Mutating an antibody Fv against a Stage 0 sporulation protein A homolog

The target was a homolog of Stage 0 sporulation protein A, a bacterial response regulator. Its site spanned a helix, the neighbouring strand and loops, and nearby arginines.

Target sequence: MSIRILIVDDATFMRMMIKNIVTKLGYEVVGEAENGKQAAELYSELKPDLVTMDITMPEMDGIEGVKAIKRIDPNAKIVMCSAMGQQSMVMEAIQSGAMDFIVKPFKQDRIAQAIERVMNR

Starting Fv: VH: QVQLQQSGPRLVRPSQTLSLTCAISGDSVSSTSATWSWIRQSPSRGLEWLGRTYYRSSWRNDYAVSVKSRITVNPDTSRNQFTLQLNSVTPEDTALYYCARGDEDTIYFGLDYWGQGTLVTVSS VL: QSALTQPASVSGSPGQSITISCTGTSSDVRILLFLTWYQQHPDKAPKVLLYYPGDRASGVSSRFSGSKSGNTASLTISGLQAEDQADYHCSSYLNPHTLVFGGGTKLTVL

Predicted structure:
Amino acid sequence: MSIRILIVDDATFMRMMIKNIVTKLGYEVVGEAENGKQAAELYSELKPDLVTMDITMPEMDGIEGVKAIKRIDPNAKIVMCSAMGQQSMVMEAIQSGAMDFIVKPFKQDRIAQAIERVMNR
Amino acid sequence: QVQLQQSGPRLVRPSQTLSLTCAISGDSVSSTSATWSWIRQSPSRGLEWLGRTYYRSSWRNDYAVSVKSRITVNPDTSRNQFTLQLNSVTPEDTALYYCARGDEDTIYFGLDYWGQGTLVTVSS
Amino acid sequence: QSALTQPASVSGSPGQSITISCTGTSSDVRILLFLTWYQQHPDKAPKVLLYYPGDRASGVSSRFSGSKSGNTASLTISGLQAEDQADYHCSSYLNPHTLVFGGGTKLTVL
Repeated sequence: MSIRILIVDDATFMRMMIKNIVTKLGYEVVGEAENGKQAAELYSELKPDLVTMDITMPEMDGIEGVKAIKRIDPNAKIVMCSAMGQQSMVMEAIQSGAMDFIVKPFKQDRIAQAIERVMNR
Repeated sequence: QVQLQQSGPRLVRPSQTLSLTCAISGDSVSSTSATWSWIRQSPSRGLEWLGRTYYRSSWRNDYAVSVKSRITVNPDTSRNQFTLQLNSVTPEDTALYYCARGDEDTIYFGLDYWGQGTLVTVSS
Repeated sequence: QSALTQPASVSGSPGQSITISCTGTSSDVRILLFLTWYQQHPDKAPKVLLYYPGDRASGVSSRFSGSKSGNTASLTISGLQAEDQADYHCSSYLNPHTLVFGGGTKLTVL
């Protein structure tokens, strides 16, 4: 049974890139969201195995998105997507319940390793 | 290439203020991606991070709980340096003191450049 | 008491592999996501060896590798050499505002 992934990023291009990579890795993308609020709503509806969550988004950012999802499911598995220069925000997201992070520009091997680390917990 | 050069007195009397300076070359103390830390090392405590200063929209400081009531770390943009002041010292503050840089413009959470170290003895 | 615990000393013979551990004092494994390993020779400042998740700093030999399992991170030195005799430190962030070091490990090459 394939791991079911919810992808959260406000940029359509970024969602397409990570979707292509995770699909090549054999994972199923079950939904996409553009902000933390949509992510929490879709999490309840779709019950994904894993969420990839961008940090900087309008309306509700990725840190608040992590908090919202963890209130719904304390066992939610969330991997942050970070740009360079966001160290403190990555640390805050991890403190809020995210389990790992990956960095843009996306590399297939780094995404694969992060998902494996999180799913094998 | 970033280099950090330390200076300051090596002997301080109990109850006085320990003051050290770290001069920066190859980077700016006001860099919006850097952090500027002080660390000390003793045989009994190993490496101990004391605090840092950095610029993010405004000047910020973070201090270790163990020294928070006595420590100040200040930037000096005109001389491109930063300072440690540790008030009310005791012999327990005898240690090898280092300054170091962190770089938040990467995904690496370490201190990548260190000063040469200054041994400070606190005794009468 | 440090949030990161290291053995006080480790020893090995040339050519062997050795492992140095760094363990979080709680079951919260998230502290290991910001972990950095340093090497420190006598009378020298520490220098970075490895960054999370296992990236070597520039100029560091591939003999140095890192891993983690549970709340423990491990530094492995393969093909042990005399110049590897040094102190080894781990560090991490307890929160975005607090950096902590482990107690340090003295490696002796026999």

Structures and outcomes here were all computed, so each verdict reflects a predicted interface rather than a bench measurement. Numbering is sequential along each chain, and binder residues are marked heavy or light.

In the starting model, the backbone of heavy D103, T106 and Y108 in CDR-H3 hydrogen-bonded to target Q87. Heavy F109 and light L33, F34, Y93 and P96 covered a hydrophobic patch formed by target M91, I94 and F101. Light R30, Y52 and D55 added polar contacts.

The first design carried light L33I/P96I. Light L33, in CDR-L1, had rested against target I94 and D100, and light P96, in CDR-L3, against target M91 and E92. The pair was predicted to boost binding and became the working design. Light I33 traded target D100 for F101, light I96 kept only target M91, and light V29 reached target R121. A better match between nonpolar surfaces may have helped, though neither mutation was isolated.

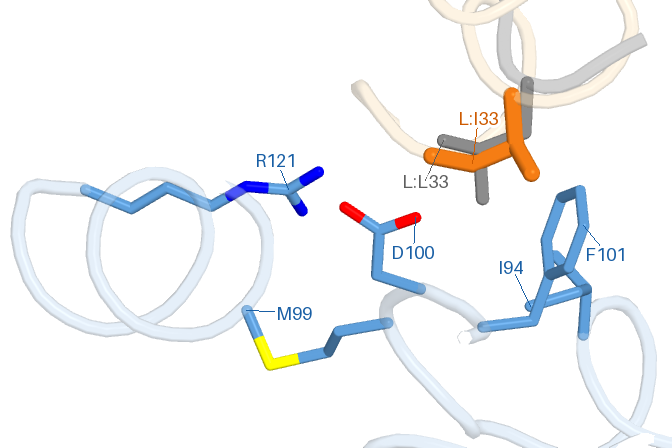
Light L33I, with the old side chain gray, the new one orange, and target residues including I94, D100 and F101 blue. Dashes in these pictures mark polar contacts in a single prediction; the text counts only contacts that most of the models share.

Next, heavy I107E was combined with the reversion light I33L. Heavy I107 had touched target M84, F101 and V103, and light I33 target I94 and F101. The prediction was about level, so the working design stayed. The glutamate kept only target V103, the leucine returned to target I94 and D100, and light P53 met target R117. Either both mutations were tolerated or their effects cancelled.

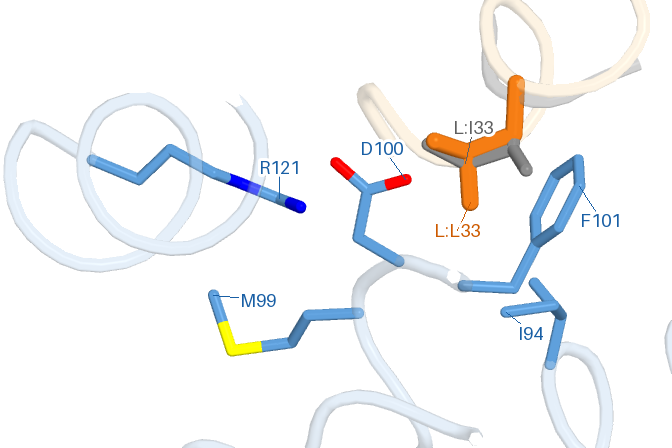
Light I33L beside target I94, D100 and F101.

Light R30L/I96L replaced an arginine that lay against target I94 and hydrogen-bonded to its backbone, along with an isoleucine touching target M91. This design came out far behind in the prediction. Light L30 contacted target I94 and Q95, light L96 touched target M91 and E92, and heavy D105 gained a backbone bond to target G85. A leucine side chain cannot donate the arginine's hydrogen bond, a plausible cost, although light I96L may have contributed.

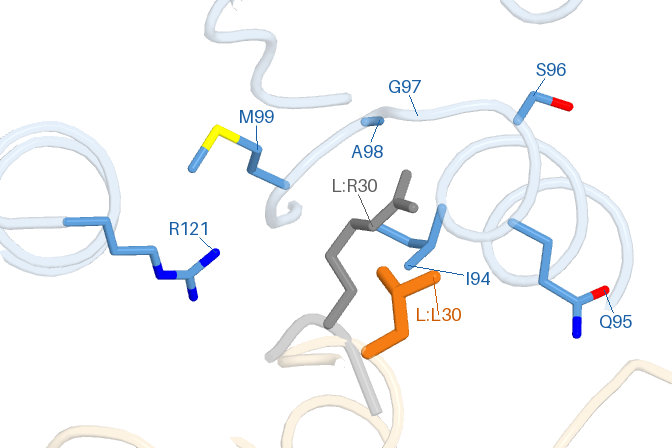
Light R30L near target I94, Q95 and S96.

Heavy F109H with light Y52Q changed two aromatic residues. The phenylalanine had nestled among target Q87, V90, M91 and F101, while the tyrosine, in CDR-L2, touched target F101 and hydrogen-bonded to target D100 and R117. Predicted binding diminished sharply. The Fv could not be placed reliably, leaving no new contacts to interpret. More polar side chains probably suited the hydrophobic patch poorly, but the blame could not be divided.

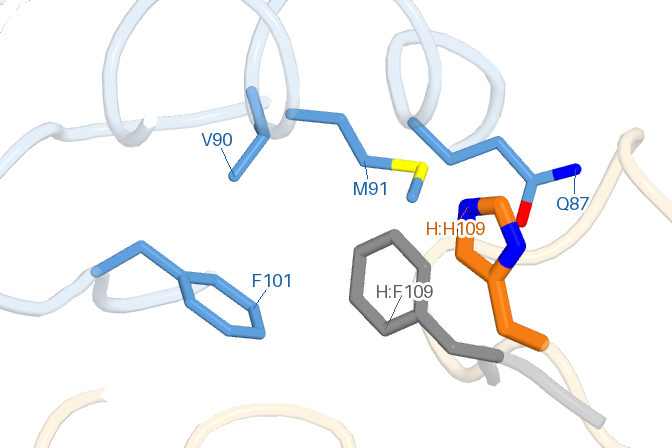
Heavy F109H among target Q87, V90, M91 and F101.

Heavy E104Q/I107L altered a glutamate lying against target Q87 and the isoleucine on target M84, F101 and V103. Predicted binding was essentially unchanged, and neither mutation was kept. Heavy Q104 only grazed target Q87, whereas heavy L107 touched target Q87, V90, F101 and V103. Contacts also appeared elsewhere with target G85, D100 and R117, so added contacts did not necessarily mean a better design.

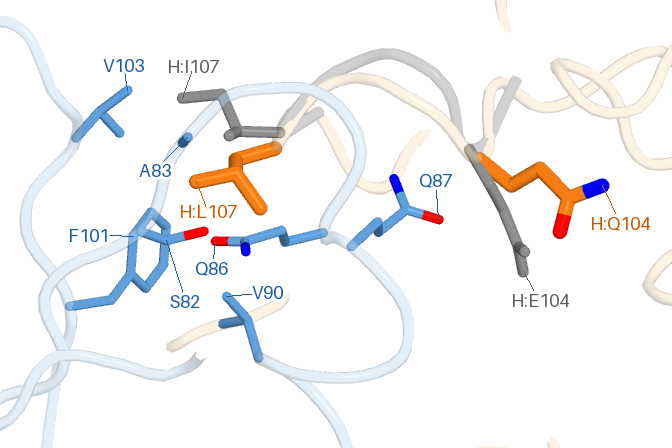
Heavy E104Q/I107L with target Q87, V90, F101 and V103.

Heavy D105H, on its own, replaced an aspartate that just brushed target G85. It roughly tied with the working design in the prediction and was set aside. The histidine formed a backbone-to-backbone hydrogen bond with target G85. Aspartate had made that bond in other designs, so it probably owed little to the new side chain.

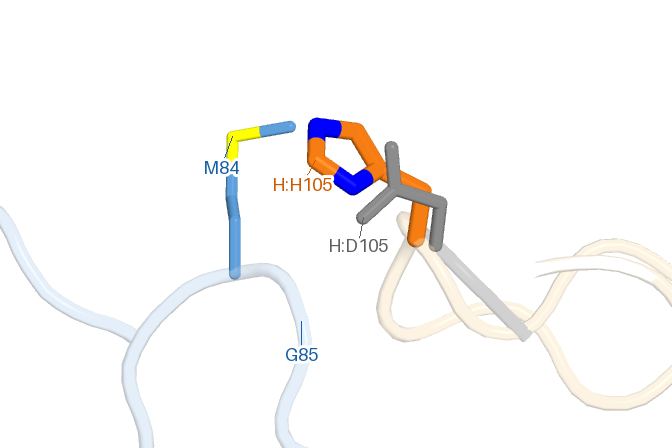
Heavy D105H next to target M84 and G85.

Heavy D103S/F109M changed an aspartate whose backbone bonded to target Q87, together with the phenylalanine among target Q87, V90, M91 and F101. The pair was predicted to diminish binding greatly. No trustworthy arrangement of the complex emerged, so the new contacts were unknown. Methionine is nonpolar but flexible, and may have been a poor substitute for a flat, rigid ring. The serine could also have altered the loop's shape.

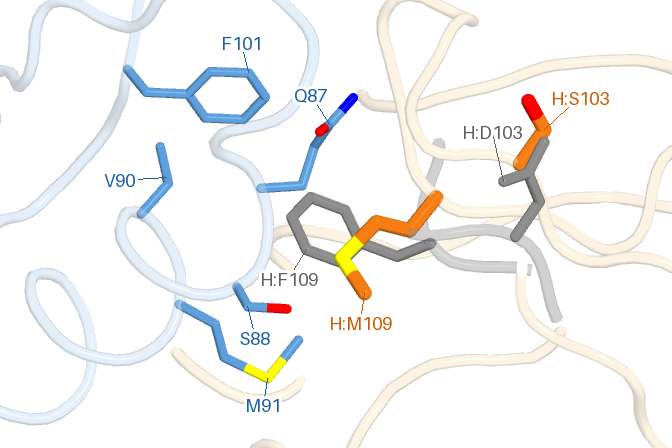
Heavy D103S/F109M with target Q87, S88, V90, M91 and F101.

Heavy D105H/I107Q revisited the aspartate near target G85 and the isoleucine on target M84, F101 and V103. It came out ahead in the prediction and became the working design. Heavy H105 settled against target G85, and heavy Q107 kept only target V103. Light P53 gained target R117 while light V29 lost target R121. Since the histidine alone had been neutral, the glutamine seemed to matter, by itself or in combination, but the contacts did not explain why.

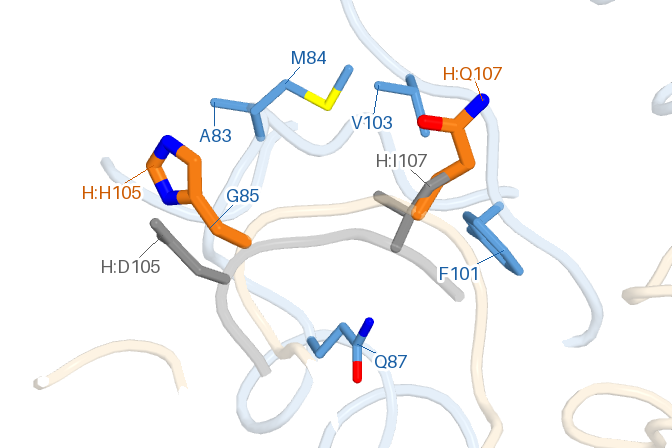
Heavy D105H/I107Q near target M84, G85, F101 and V103.

Heavy T106V changed the threonine between those two positions, whose backbone had hydrogen-bonded to target Q87. This design fell behind in the prediction. The valine lay against target M84, and the bond to target Q87 was gone. Valine has nearly the shape of threonine, with a methyl in place of the hydroxyl. Because the lost bond had come from the backbone, the effect was probably indirect, with the more hydrophobic side chain shifting the loop.

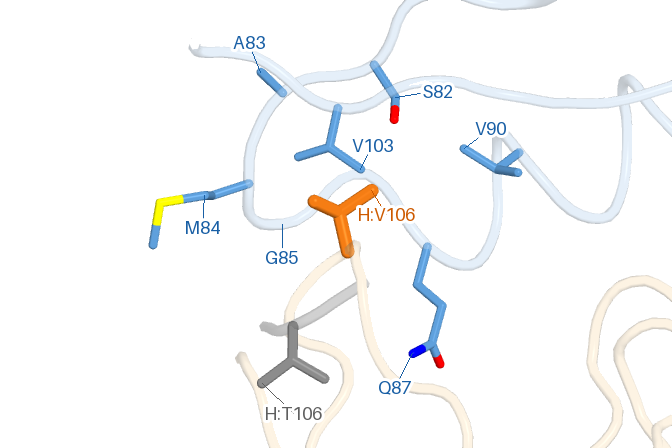
Heavy T106V beside target M84, G85 and Q87.

Heavy F109L with light F34L turned two phenylalanines into leucines. The heavy-chain ring had touched target Q87, V90, M91 and F101, and the light-chain ring, in CDR-L1, target M91 and I94. Predicted binding dropped steeply, and the Fv's position on the target became uncertain. Leucine is hydrophobic too, which suggested that the patch around target M91 called for the size or flat face of at least one of these rings.

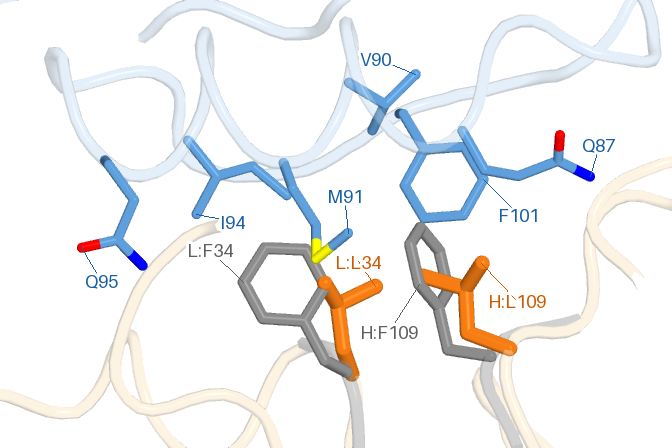
Heavy F109L and light F34L around target V90, M91, I94 and F101.

Light Y52R replaced the tyrosine that lay against target D100 and F101 and hydrogen-bonded to target D100 and R117. The prediction put it far behind the working design. The arginine formed a salt bridge with target D100, and both touched target F101 and bonded to its backbone. However, it also brought a positive charge close to target R117, and light P53 lost its contact with that residue. Repulsion likely outweighed the salt bridge, a reminder to check an acidic residue's neighbours before pairing it with a basic one.

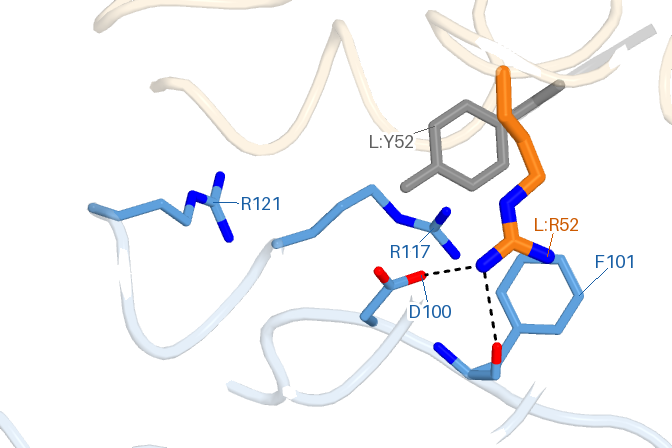
Light Y52R with target D100, F101, R117 and R121.

Light Y52W put a larger ring in place of the same tyrosine, beside target D100, F101 and R117. It was predicted to diminish binding, though less severely than arginine. The tryptophan rested on target F101 and R117 but made neither of the tyrosine's hydrogen bonds. An aromatic ring alone was apparently not enough. Tyrosine's uncharged hydroxyl can both donate and accept hydrogen bonds, which probably suited a spot flanked by opposite charges.

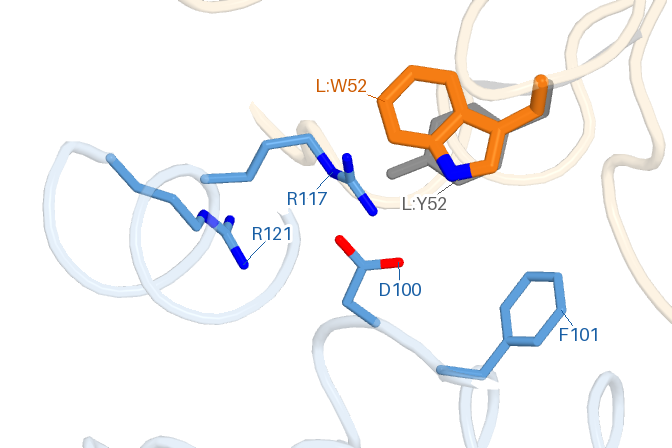
Light Y52W with target D100, F101, R117 and R121.

Heavy G102K added a long side chain to CDR-H3, where the glycine had made no lasting contact with the target. This single mutation was predicted to boost binding and was carried into the working design. The lysine hydrogen-bonded to target Q87, while a backbone bond from light L94 to target Q95 disappeared. The gain plausibly came from giving target Q87, already held by the loop's backbone, another partner from a previously unused position.

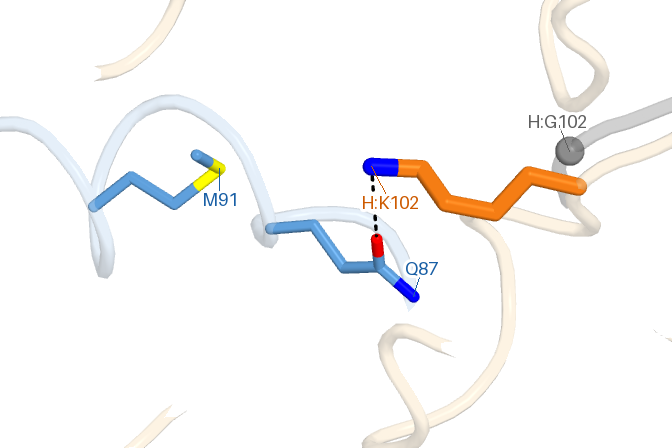
Heavy G102K near target Q87 and M91.

Heavy T106V then returned alongside light Y93A. The threonine's backbone had still bonded to target Q87, and the tyrosine, in CDR-L3, had leaned on target M91. The design came out far behind in the prediction. Heavy V106 only skimmed target M84 and Q87, light A93 still reached target M91, and light F34 picked up target V90. The drop exceeded that of the valine alone, hinting that alanine covered target M91 less well than a ring, though the working design had changed in between.

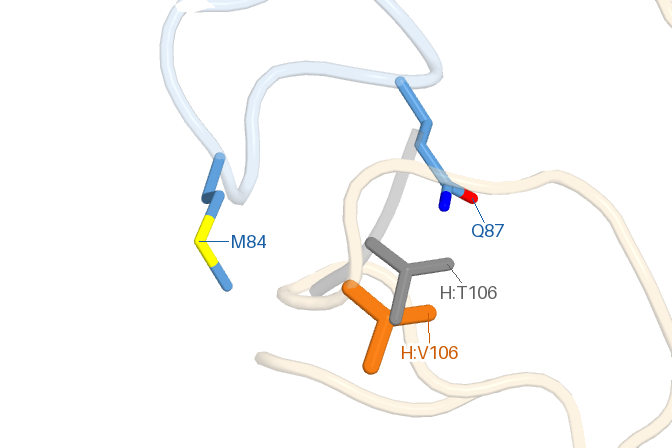
Heavy T106V with target M84 and Q87.

Light I33M/L94Y changed an isoleucine touching target I94, M99 and F101 and a CDR-L3 leucine at the edge of target Q95. Binding was predicted to diminish. The methionine kept the isoleucine's partners and added target D100, while the tyrosine found no consistent contact. A flexible chain may have fitted less snugly than a branched one, or the tyrosine may have disturbed its loop. The contacts did not settle which.

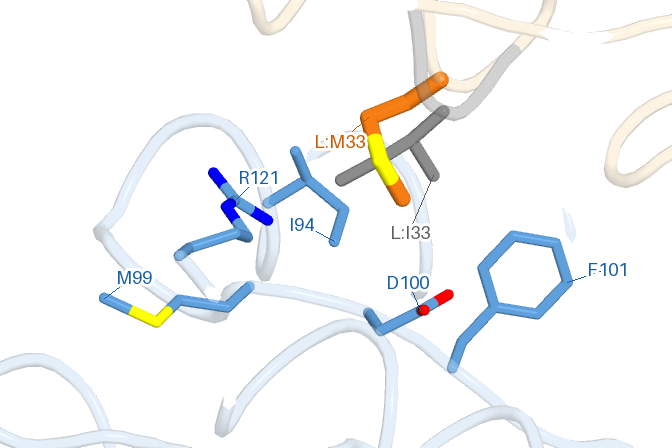
Light I33M among target I94, M99, D100 and F101.

Heavy K102N/H105E replaced the lysine bonded to target Q87 and the histidine, which by then rested on target M84. The pair trailed the working design in the prediction. The asparagine scarcely reached target Q87, and the glutamate made a backbone-to-backbone bond with target G85. Asparagine was probably too short to keep the lysine's bond, although the glutamate and the shift toward negative charge may have shared the cost.

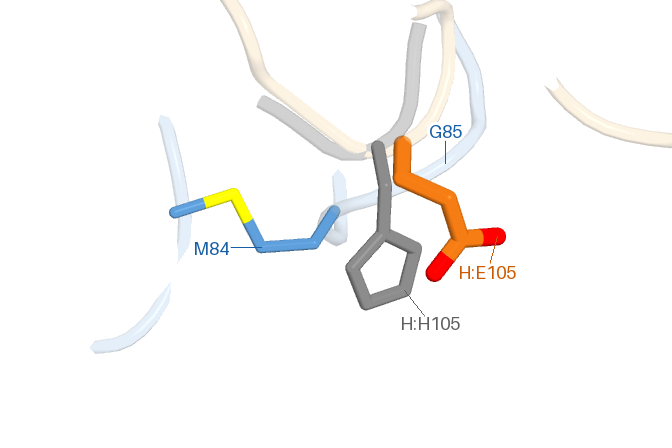
Heavy H105E next to target M84 and G85.

The best design overall carried heavy G102K/D105H/I107Q and light L33I/P96I. It came out far ahead of the starting Fv in the prediction, with a confidently modelled interface.

Final Fv: VH: QVQLQQSGPRLVRPSQTLSLTCAISGDSVSSTSATWSWIRQSPSRGLEWLGRTYYRSSWRNDYAVSVKSRITVNPDTSRNQFTLQLNSVTPEDTALYYCARKDEHTQYFGLDYWGQGTLVTVSS VL: QSALTQPASVSGSPGQSITISCTGTSSDVRILIFLTWYQQHPDKAPKVLLYYPGDRASGVSSRFSGSKSGNTASLTISGLQAEDQADYHCSSYLNIHTLVFGGGTKLTVL

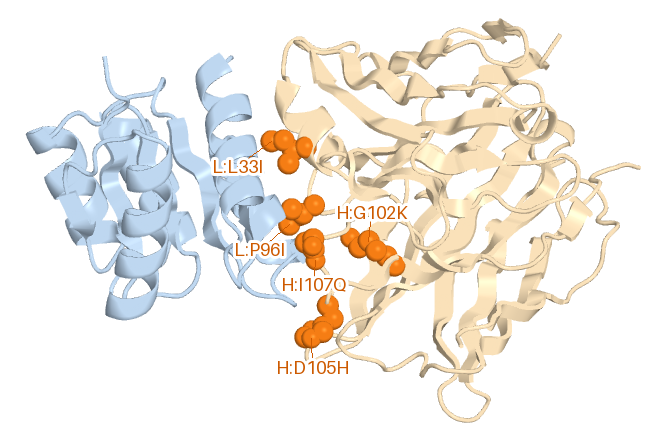
The whole final complex, with the target pale blue, the binder pale orange, and side chains that differ from the start as orange spheres.

Taken together, the predictions favored a binder that surrounded target Q87 with hydrogen bonds, from a lysine at heavy 102 and the backbone of heavy D103, T106 and Y108. They also favored covering target M91, I94 and F101 with aromatic rings at heavy 109 and light 34 and 93, and isoleucines at light 33 and 96, although those positions were only changed in combinations. Around that patch, the preferred residues were tyrosine at light 52, bridging target D100 and R117, and probably arginine at light 30, bonding to the backbone of target I94 and Q95. Light D55 formed a salt bridge with target R110 but was never varied. Heavy 105 and 107 were more forgiving, with histidine and glutamine the best pairing tried. The predictions argued against shrinking the aromatic residues or making them more polar, putting valine at heavy 106, giving up the hydrogen bonds of light Y52, and placing a positive charge beside target R117.